Side-chain replacements in a minibinder against a MarR family regulator

The target, a DNA-binding MarR family transcriptional regulator from Actinomycetes: MNQQRQRVLDGLRELAAIQSELGRRYARSRQMHPTDAAAIVEIITAEEHGRPLTPARLAERIGLTTGATSILLNRLEDAGHIVRTRENSDRRIVTLHSTPDIRADADDYYEPLAHRLDAALHDHSPAELALIEATVDRLRSTINAYLEDPR

The starting binder, an 82-residue helical protein: LPLKLTPENREQFVSLSDDPEMQEVLAEFADGFEELLELTGGNVSEKDFKNFVQDFFSEDEEFLDHEDEYLKAKVEIFEEMR

The two are predicted to dock like this:
């Protein structure tokens, strides 16, 4: 293994662990169960990417059973954080959407960090940013392909 | 007062279909519902049950085409088994 490539991969693993810790801190700041906060962030993120989650997909993402997922979603809906929506299309699918209030709350928590991360990237050239973006996309695609392999 | 699926009620529910693949889906549904009852202490409202059905079958093409009819049939089956 090339030492530099190993350092890149190690850094990415550490970054993922730090992102998980950030999510737990969000949960504590809102006196929210960590799993509830994780679900909210997953739902918001999926919406931002134009691919809202179904309850079945959420259960897989956060590692919950179907019964536990339903209880979690009921709790989030009762708290006014999410809604279940039936897509009105050729195939009607139940999808999960965040409410404006919880989106604003999550934005308020994460916006100061987002500004600092943007500043950390400020001195990169467009070519350097393009290389970073392409590398991240390639690694994400490689991991996703590995996970979709039915082994 | 918690409710539990009895072995007889569970078997009756799974046997509503003679298709082995559907029987497996119905068994998974029964397992999930039993968990819901356990986690709620048997306090599952009609709304909570409807939500569970929707969550479980959220990507099921058959459910998505006839959701209200399918949901009603499932609720009536479980209520008759009580």
């Amino acid at each position: 293994m090339n030492q530099q490539r190993q350092r890149v991969l190690d850094g990415l693993r550490e970054l993922a662990a730090i992102q998980s810790e950030l999510g737990r801190r969000y949960a504590r700041s809102r006196q929210m169960h960590p799993t509830d906060a994780a679900a909210i962030v997953e739902i918001i993120t999926a919406e931002e990417h134009g691919r809202p989650l179904t309850p079945a997909r959420l259960a897989e993402r956060i590692g919950l059973t179907t019964g536990a997922t339903s209880i979690l979603l009921n709790r989030l809906e009762d708290a006014g954080h999410i809604v279940r929506t039936r897509e009105n299309s050729d195939r009607r699918i139940v999808t999960l959407h965040s409410t404006p209030d919880i989106r604003a709350d999550a934005d308020d928590y994460y916006e100061p960090l987002a500004h600092r991360l943007d500043a950390a990237l400020h001195d990169h050239s467009p070519a350097e940013l393009a290389l970073i973006e392409a590398t991240v996309d390639r690694l994400r695609s490689t991991i996703n392909a590995y996970l979709e392999d039915p082994r | 007062l918690p409710l539990k699926l009895t072995p007889e009620n569970r078997e009756q529910f799974v046997s509503l279909s003679d298709d082995p693949e559907m029987q497996e889906v119905l068994a998974e549904f029964a397992d999930g519902f039993e968990e819901l009852l356990e986690l709620t202490g048997g306090n599952v409202s009609e709304k909570d049950f409807k939500n569970f059905v929707q969550d479980f079958f959220s990507e099921d093409e058959e459910f998505l085409d006839h959701e209200d009819e399918y949901l009603k049939a499932k609720v009536e089956i479980f209520e008759e088994m009580r």

The site comprised a helical face of the target, including P55, R57 and the stretch from T66 to N74, together with the strand residues R84 and R86 and nearby loops. Binder helix 2 laid E35, L36 and L39 against target T65, G67, A68 and I71. Binder helix 3 presented N51, F52, D55 and F56, and the following loop and helix 4 reached target T54, R57, R86 and R92.

All structures and effects on binding described here were computed, and none was measured. Every replacement was made in the binder, and each mutant was compared with the baseline, the best design up to that point.

1. With D55→R, predicted affinity fell sharply. In the baseline, this helix 3 aspartate lay against target P55 and S70, hydrogen-bonded to S70 and formed a salt bridge with target R84. The mutant could not be placed reliably on the target. Reversing the charge probably turned attraction to R84 into repulsion.

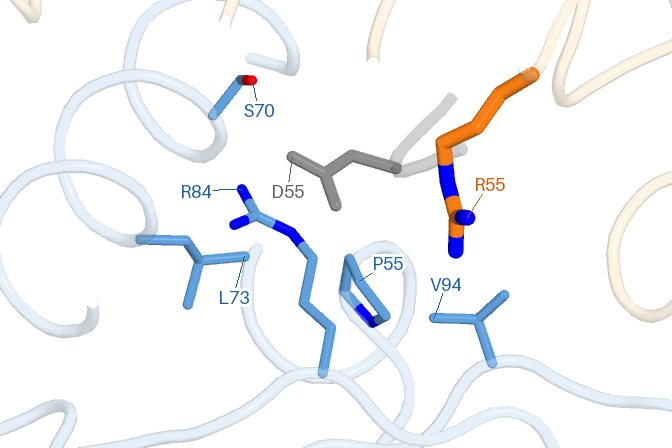
D55→R laid onto the earlier pose near target P55, S70 and R84, with the old side chain gray, the new one orange and target residues blue. Only one of the repeated predictions is pictured each time, with dashes for its possible hydrogen bonds; only those that persist from model to model count as bonds in the text.

2. The N51→Q mutant was predicted to bind more weakly. N51, on helix 3, had hydrogen-bonded to target N74 and rested against target R84, whereas the mutant had no dependable binding arrangement. Glutamine keeps the amide but adds a methylene, which may have carried that group past its partner.

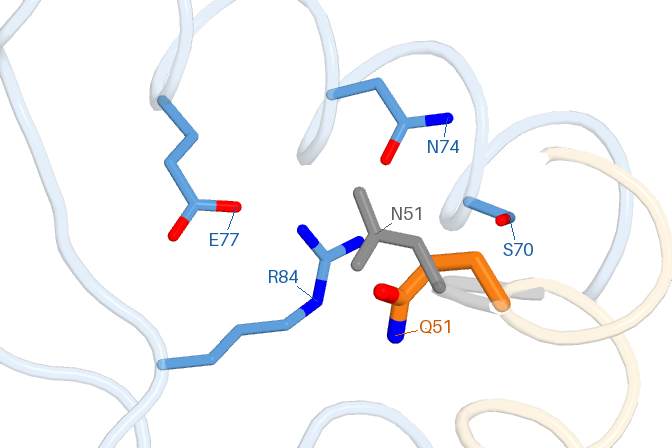
N51→Q with target S70, N74, E77 and R84.

3. D55→N was expected to reduce affinity greatly, and it left the binder's position uncertain. Asparagine nearly matches aspartate in shape and can still hydrogen-bond, but it is neutral. This suggested that the negative charge facing target R84 mattered in its own right.

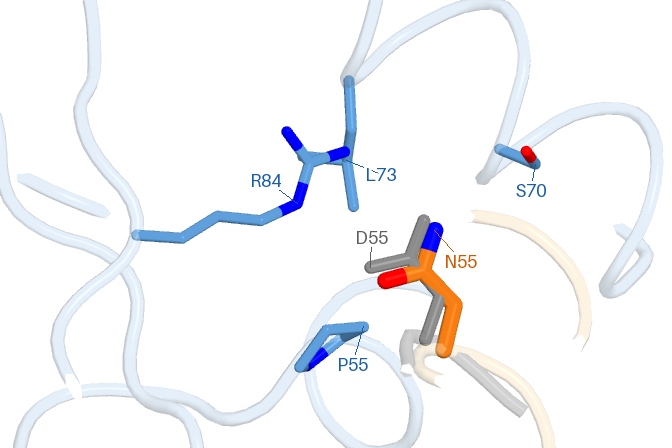
D55→N with target P55, S70, L73 and R84.

4. Together, L39→K and D65→N caused a large decrease in predicted affinity. L39, on helix 2, had covered target A68 and I71, while D65, on helix 4, only grazed target R92. No reliable complex emerged. Placing a charged lysine on a nonpolar patch was a plausible cause, although neither replacement was tested alone.

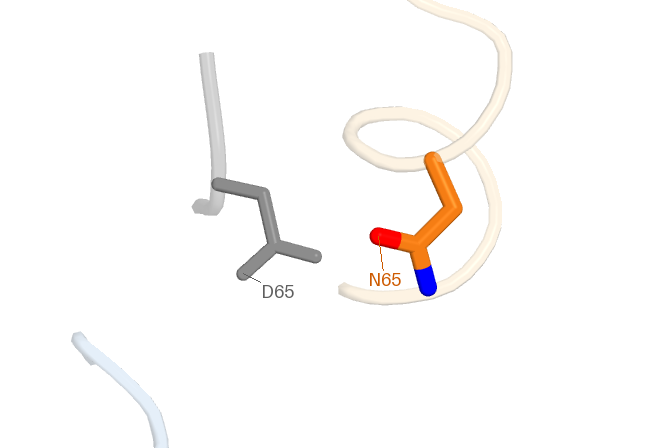
D65→N laid onto the earlier pose, with no target residue near enough to draw.

5. The mutant carrying L39→F and D55→W was predicted to bind far more weakly, and its placement was unresolved. Both replacements introduced bulky rings, one where leucine had met target A68 and I71, the other where aspartate had paired with target R84. Losing the carboxylate could have sufficed, so this said little about phenylalanine at binder position 39.

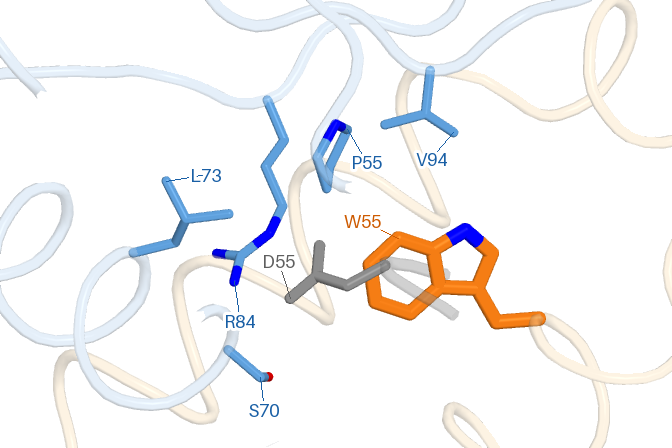
D55→W laid onto the earlier pose near target P55, S70 and R84.

6. L39→I with T40→W left predicted affinity essentially unchanged. On helix 2, isoleucine kept the contact with target I71 but lost A68, while tryptophan settled against I71, which threonine had scarcely reached. Binder L64 also picked up target V94. Gains and losses may have cancelled, and the starting design remained the baseline.

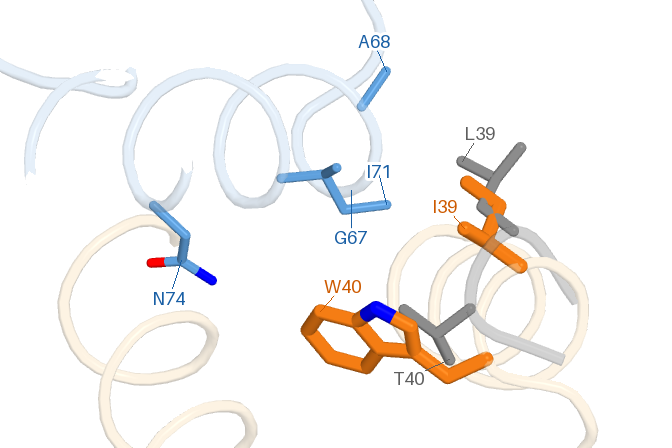
L39→I and T40→W with target G67, A68, I71 and N74.

7. L36→M was predicted to boost binding. Both side chains lay against target I71 from helix 2, but unbranched, flexible methionine may have fitted that surface more comfortably. Farther away, binder S58 gained contact with target V94, and binder L64 gave up packing against target R92 while gaining packing and a backbone hydrogen bond with R86. The benefit may therefore have involved a small shift of the whole interface. This mutant became the baseline.

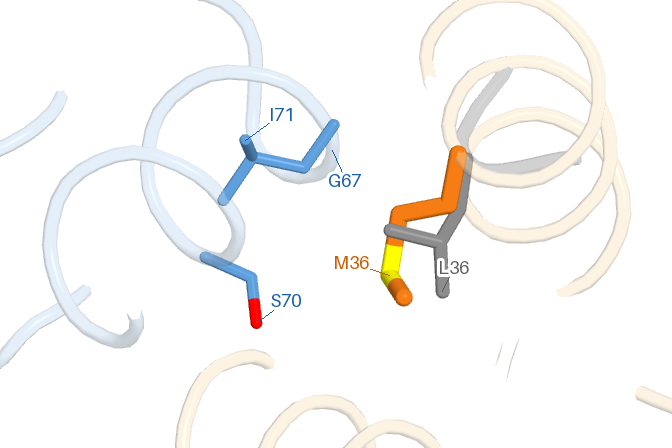
L36→M with target G67, S70 and I71.

8. Predicted affinity fell steeply with D55→E and E61→D. E61, on helix 4, had contacted target R91 and R92, forming a salt bridge with R91. The mutant had no trustworthy pose even though both charges were preserved. Reach thus seemed to matter, whether through the longer acid facing target S70 and R84, the shorter one facing R91, or both.

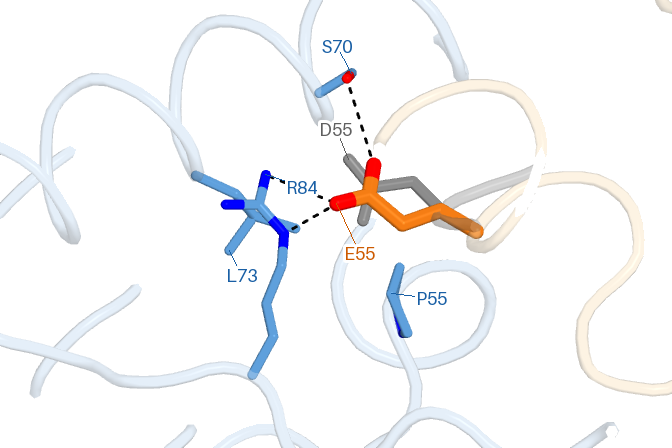
D55→E with target P55, S70, L73 and R84.

9. E76→K made no appreciable difference to predicted affinity. Neither residue at this helix 4 position made lasting contact with the target, which probably explained why a charge reversal was tolerated. Binder S58 lost its packing against target V94 without evident cost. The replacement was not kept.

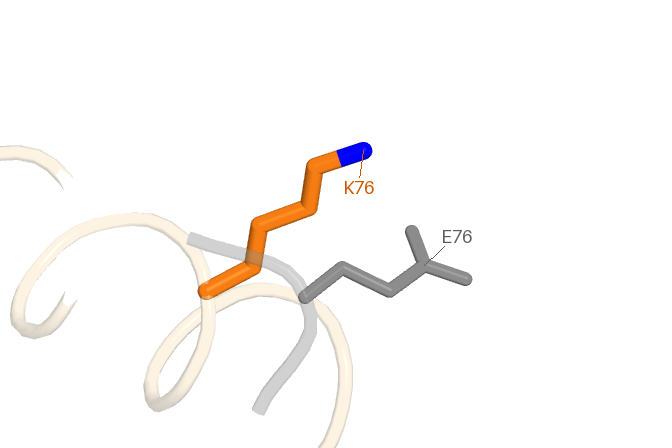
E76→K, with no target residue near enough to draw.

10. Combining D48→E and F56→N on helix 3 was expected to reduce affinity. Either acid at position 48 only brushed target N74. N56 still touched target T66 and added a hydrogen bond to S70, but binder S58 lost its contact with target P55 and its hydrogen bonds to the backbones of A56 and V94. The new polar bond apparently did not make up for the missing ring and loosened loop.

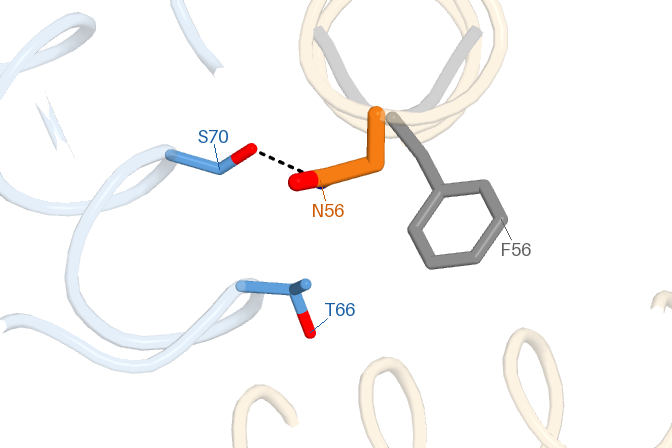
F56→N with target T66 and S70.

11. For D48→S with E61→L, predicted affinity held about level. S48 formed a hydrogen bond to target N74. L61 surrendered the salt bridge with target R91, instead lying against R92 and V94 and making a backbone hydrogen bond with R92. Meanwhile, binder L64 let go of target R86, and binder S58 stopped packing against V94. The exchange looked roughly even, and the baseline stood.

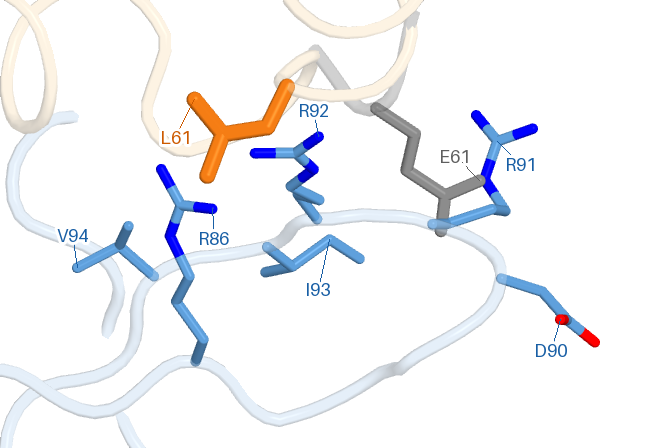
E61→L with target R86, R91, R92 and V94.

12. With S15→N and D48→M, predicted affinity rose. Position 15, on helix 1, had no persistent target contact, and methionine at 48 skimmed target N74 just as aspartate had. The contacts did not explain the gain, nor could it be assigned to either replacement. Both joined M36 in the baseline.

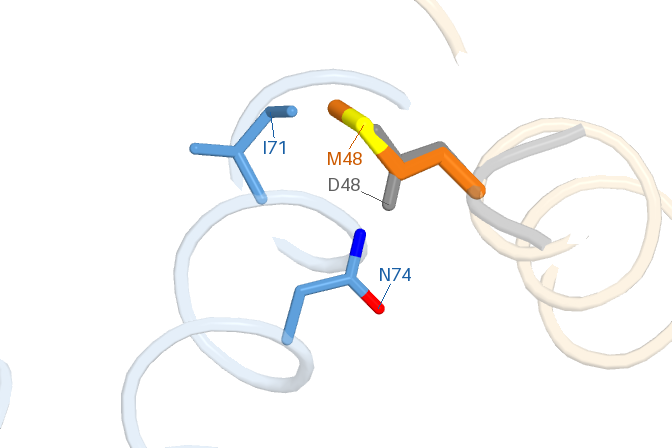
D48→M with target I71 and N74.

13. E35→Y paired with D55→F was predicted to diminish binding severely. E35, on helix 2, had hydrogen-bonded to target T65, and D55 had engaged target S70 and R84. With both acids exchanged for aromatics, no convincing complex was found. The result matched the other mutants lacking D55 and left the role of E35 unsettled.

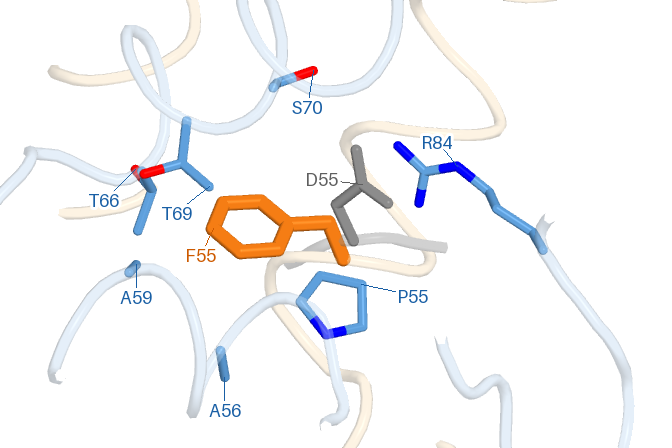
D55→F with target P55, T66, S70 and R84.

14. Predicted affinity decreased with K47→H and S58→V. Position 47, on helix 3, merely swapped a glancing contact with target D78 for one with E77. In the loop, S58 had touched target P55 and hydrogen-bonded to the backbones of A56 and V94, whereas valine lay against target R92 instead. Binder F56 gained packing, but binder D55 and E59 lost their hydrogen bonds to target S70 and T54. Branched valine, which lacks a hydroxyl, may have displaced the loop.

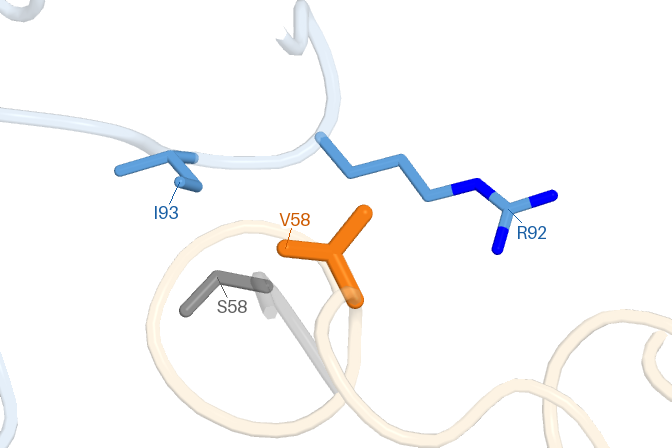
S58→V with target R92 and I93, the old binder laid onto the new pose.

15. After E67→R, the binder was predicted to bind more weakly. This helix 4 glutamate had formed a salt bridge with target R86, and arginine put a positive charge beside that same residue. Binder L64 also lost contact with target I93 and V94, consistent with repulsion nudging the helix away.

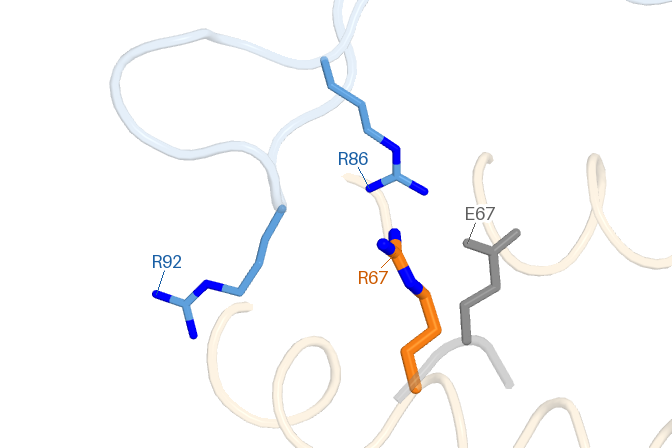
E67→R with target R86 and R92.

16. E59→T was expected to reduce affinity. The loop glutamate had hydrogen-bonded to target T54 and lain against both T54 and R57, but short, neutral threonine hardly reached T54. Binder S58 and L64 also lost interactions with target V94. New contacts from binder Q54 to target R86 and V94 evidently did not compensate.

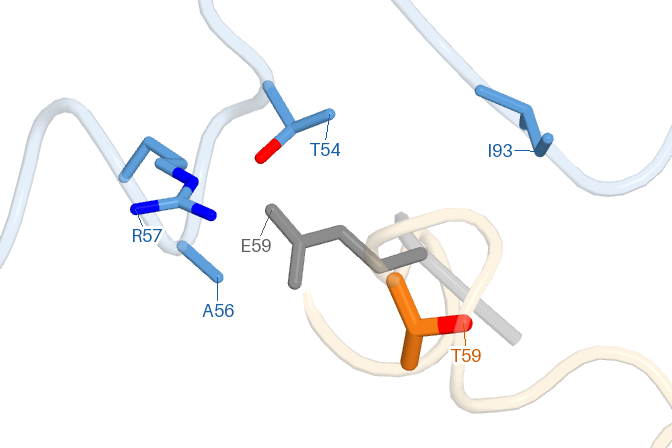
E59→T with target T54, A56, R57 and I93.

17. The N9→Q and V14→A mutant was predicted to bind more tightly. Both positions lay on helix 1, and neither made sustained target contact before or after. Elsewhere, binder Q54 came to rest on target V94 and binder D65 on target R92. Any effect was presumably indirect, perhaps through the packing of the binder's own helices. Both replacements were carried into the baseline.

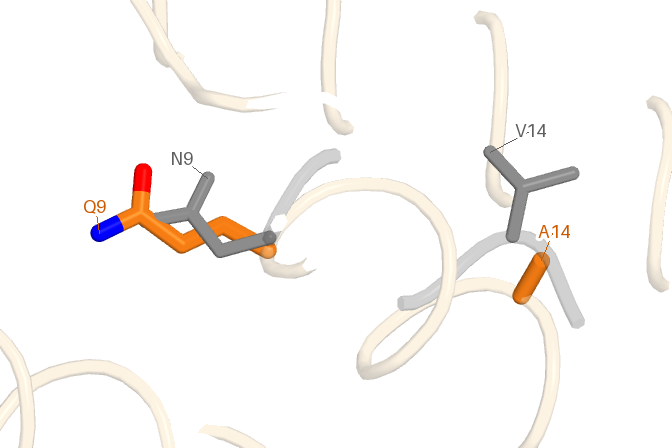
N9→Q and V14→A, with no target residue near enough to draw.

18. E59→D together with E61→R lowered predicted affinity. D59 preserved the hydrogen bond to target T54 and the salt bridge with R57. R61 left target R91 and paired with D90, but it also brought its positive charge close to target R92. Binder S58 lost its hold on target V94, and binder M36 on G67. Repulsion in this arginine-rich target loop was a plausible cause, though the replacements were not separated.

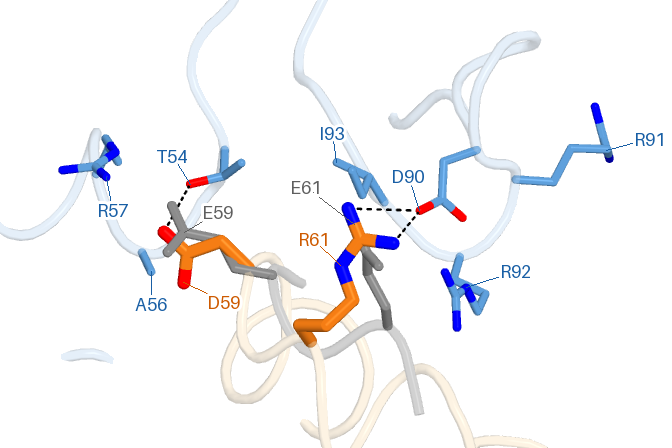
E59→D and E61→R with target T54, R57, D90, R91 and R92.

19. With S58→T and E67→R, predicted affinity fell markedly. Threonine hydrogen-bonded to the backbone of target R92, abandoning serine's contacts with P55 and V94. R67 had no stable partner, so the salt bridge with target R86 was gone, and binder L64 lost target R86, I93 and V94. Binder K47 gained a salt bridge with target D78. The drop exceeded that of E67→R alone on an earlier baseline, suggesting an added cost from branching at position 58.

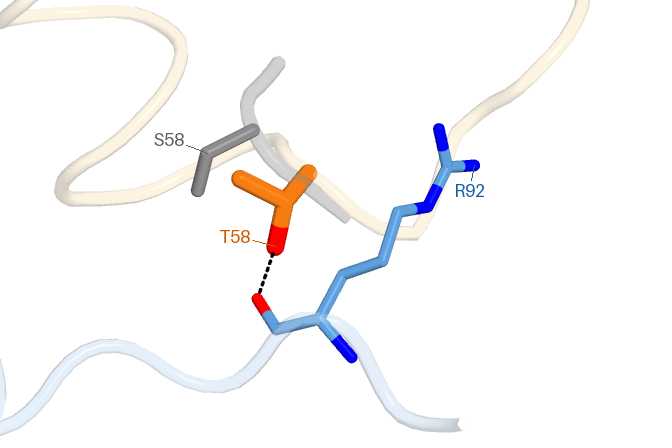
S58→T with target R92, the old binder laid onto the new pose.

The best design was mutant 17, carrying N9→Q, V14→A, S15→N, L36→M and D48→M. It had a confidently modelled interface and was predicted to bind much more tightly than the starting binder.

Its sequence: LPLKLTPEQREQFANLSDDPEMQEVLAEFADGFEEMLELTGGNVSEKMFKNFVQDFFSEDEEFLDHEDEYLKAKVEIFEEMR

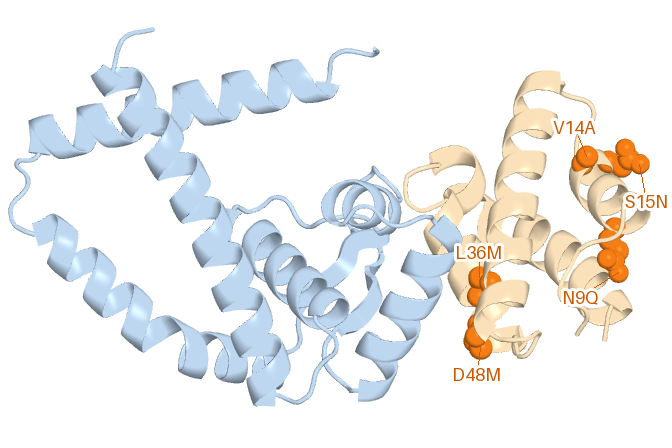
The final complex, with the target pale blue, the binder pale orange and side chains that differ from the start shown as orange spheres.

The predictions favored a binder that met this target's arginines with well-placed acids. Aspartate at binder position 55, facing target S70 and R84, appeared most important, since every mutant lacking it had far lower predicted affinity. Glutamates at 59 and 67 paired with target R57 and R86. Asparagine was preferred to glutamine at 51, beside target N74, and serine at 58 appeared to seat the binder loop against target P55 and V94.

Nonpolar side chains supplied much of the remaining contact. Binder M36 and L39 lay against target G67, A68 and I71, with methionine preferred to leucine at 36. Binder F52 and F56 covered target T66, and binder L64 lay along target R92 to V94. The predictions argued against positive charge at binder positions 55 and 67, and against a short neutral residue at 59. On the weaker evidence of paired replacements, they also disfavored lysine at 39, asparagine at 56, branching at 58 and arginine at 61.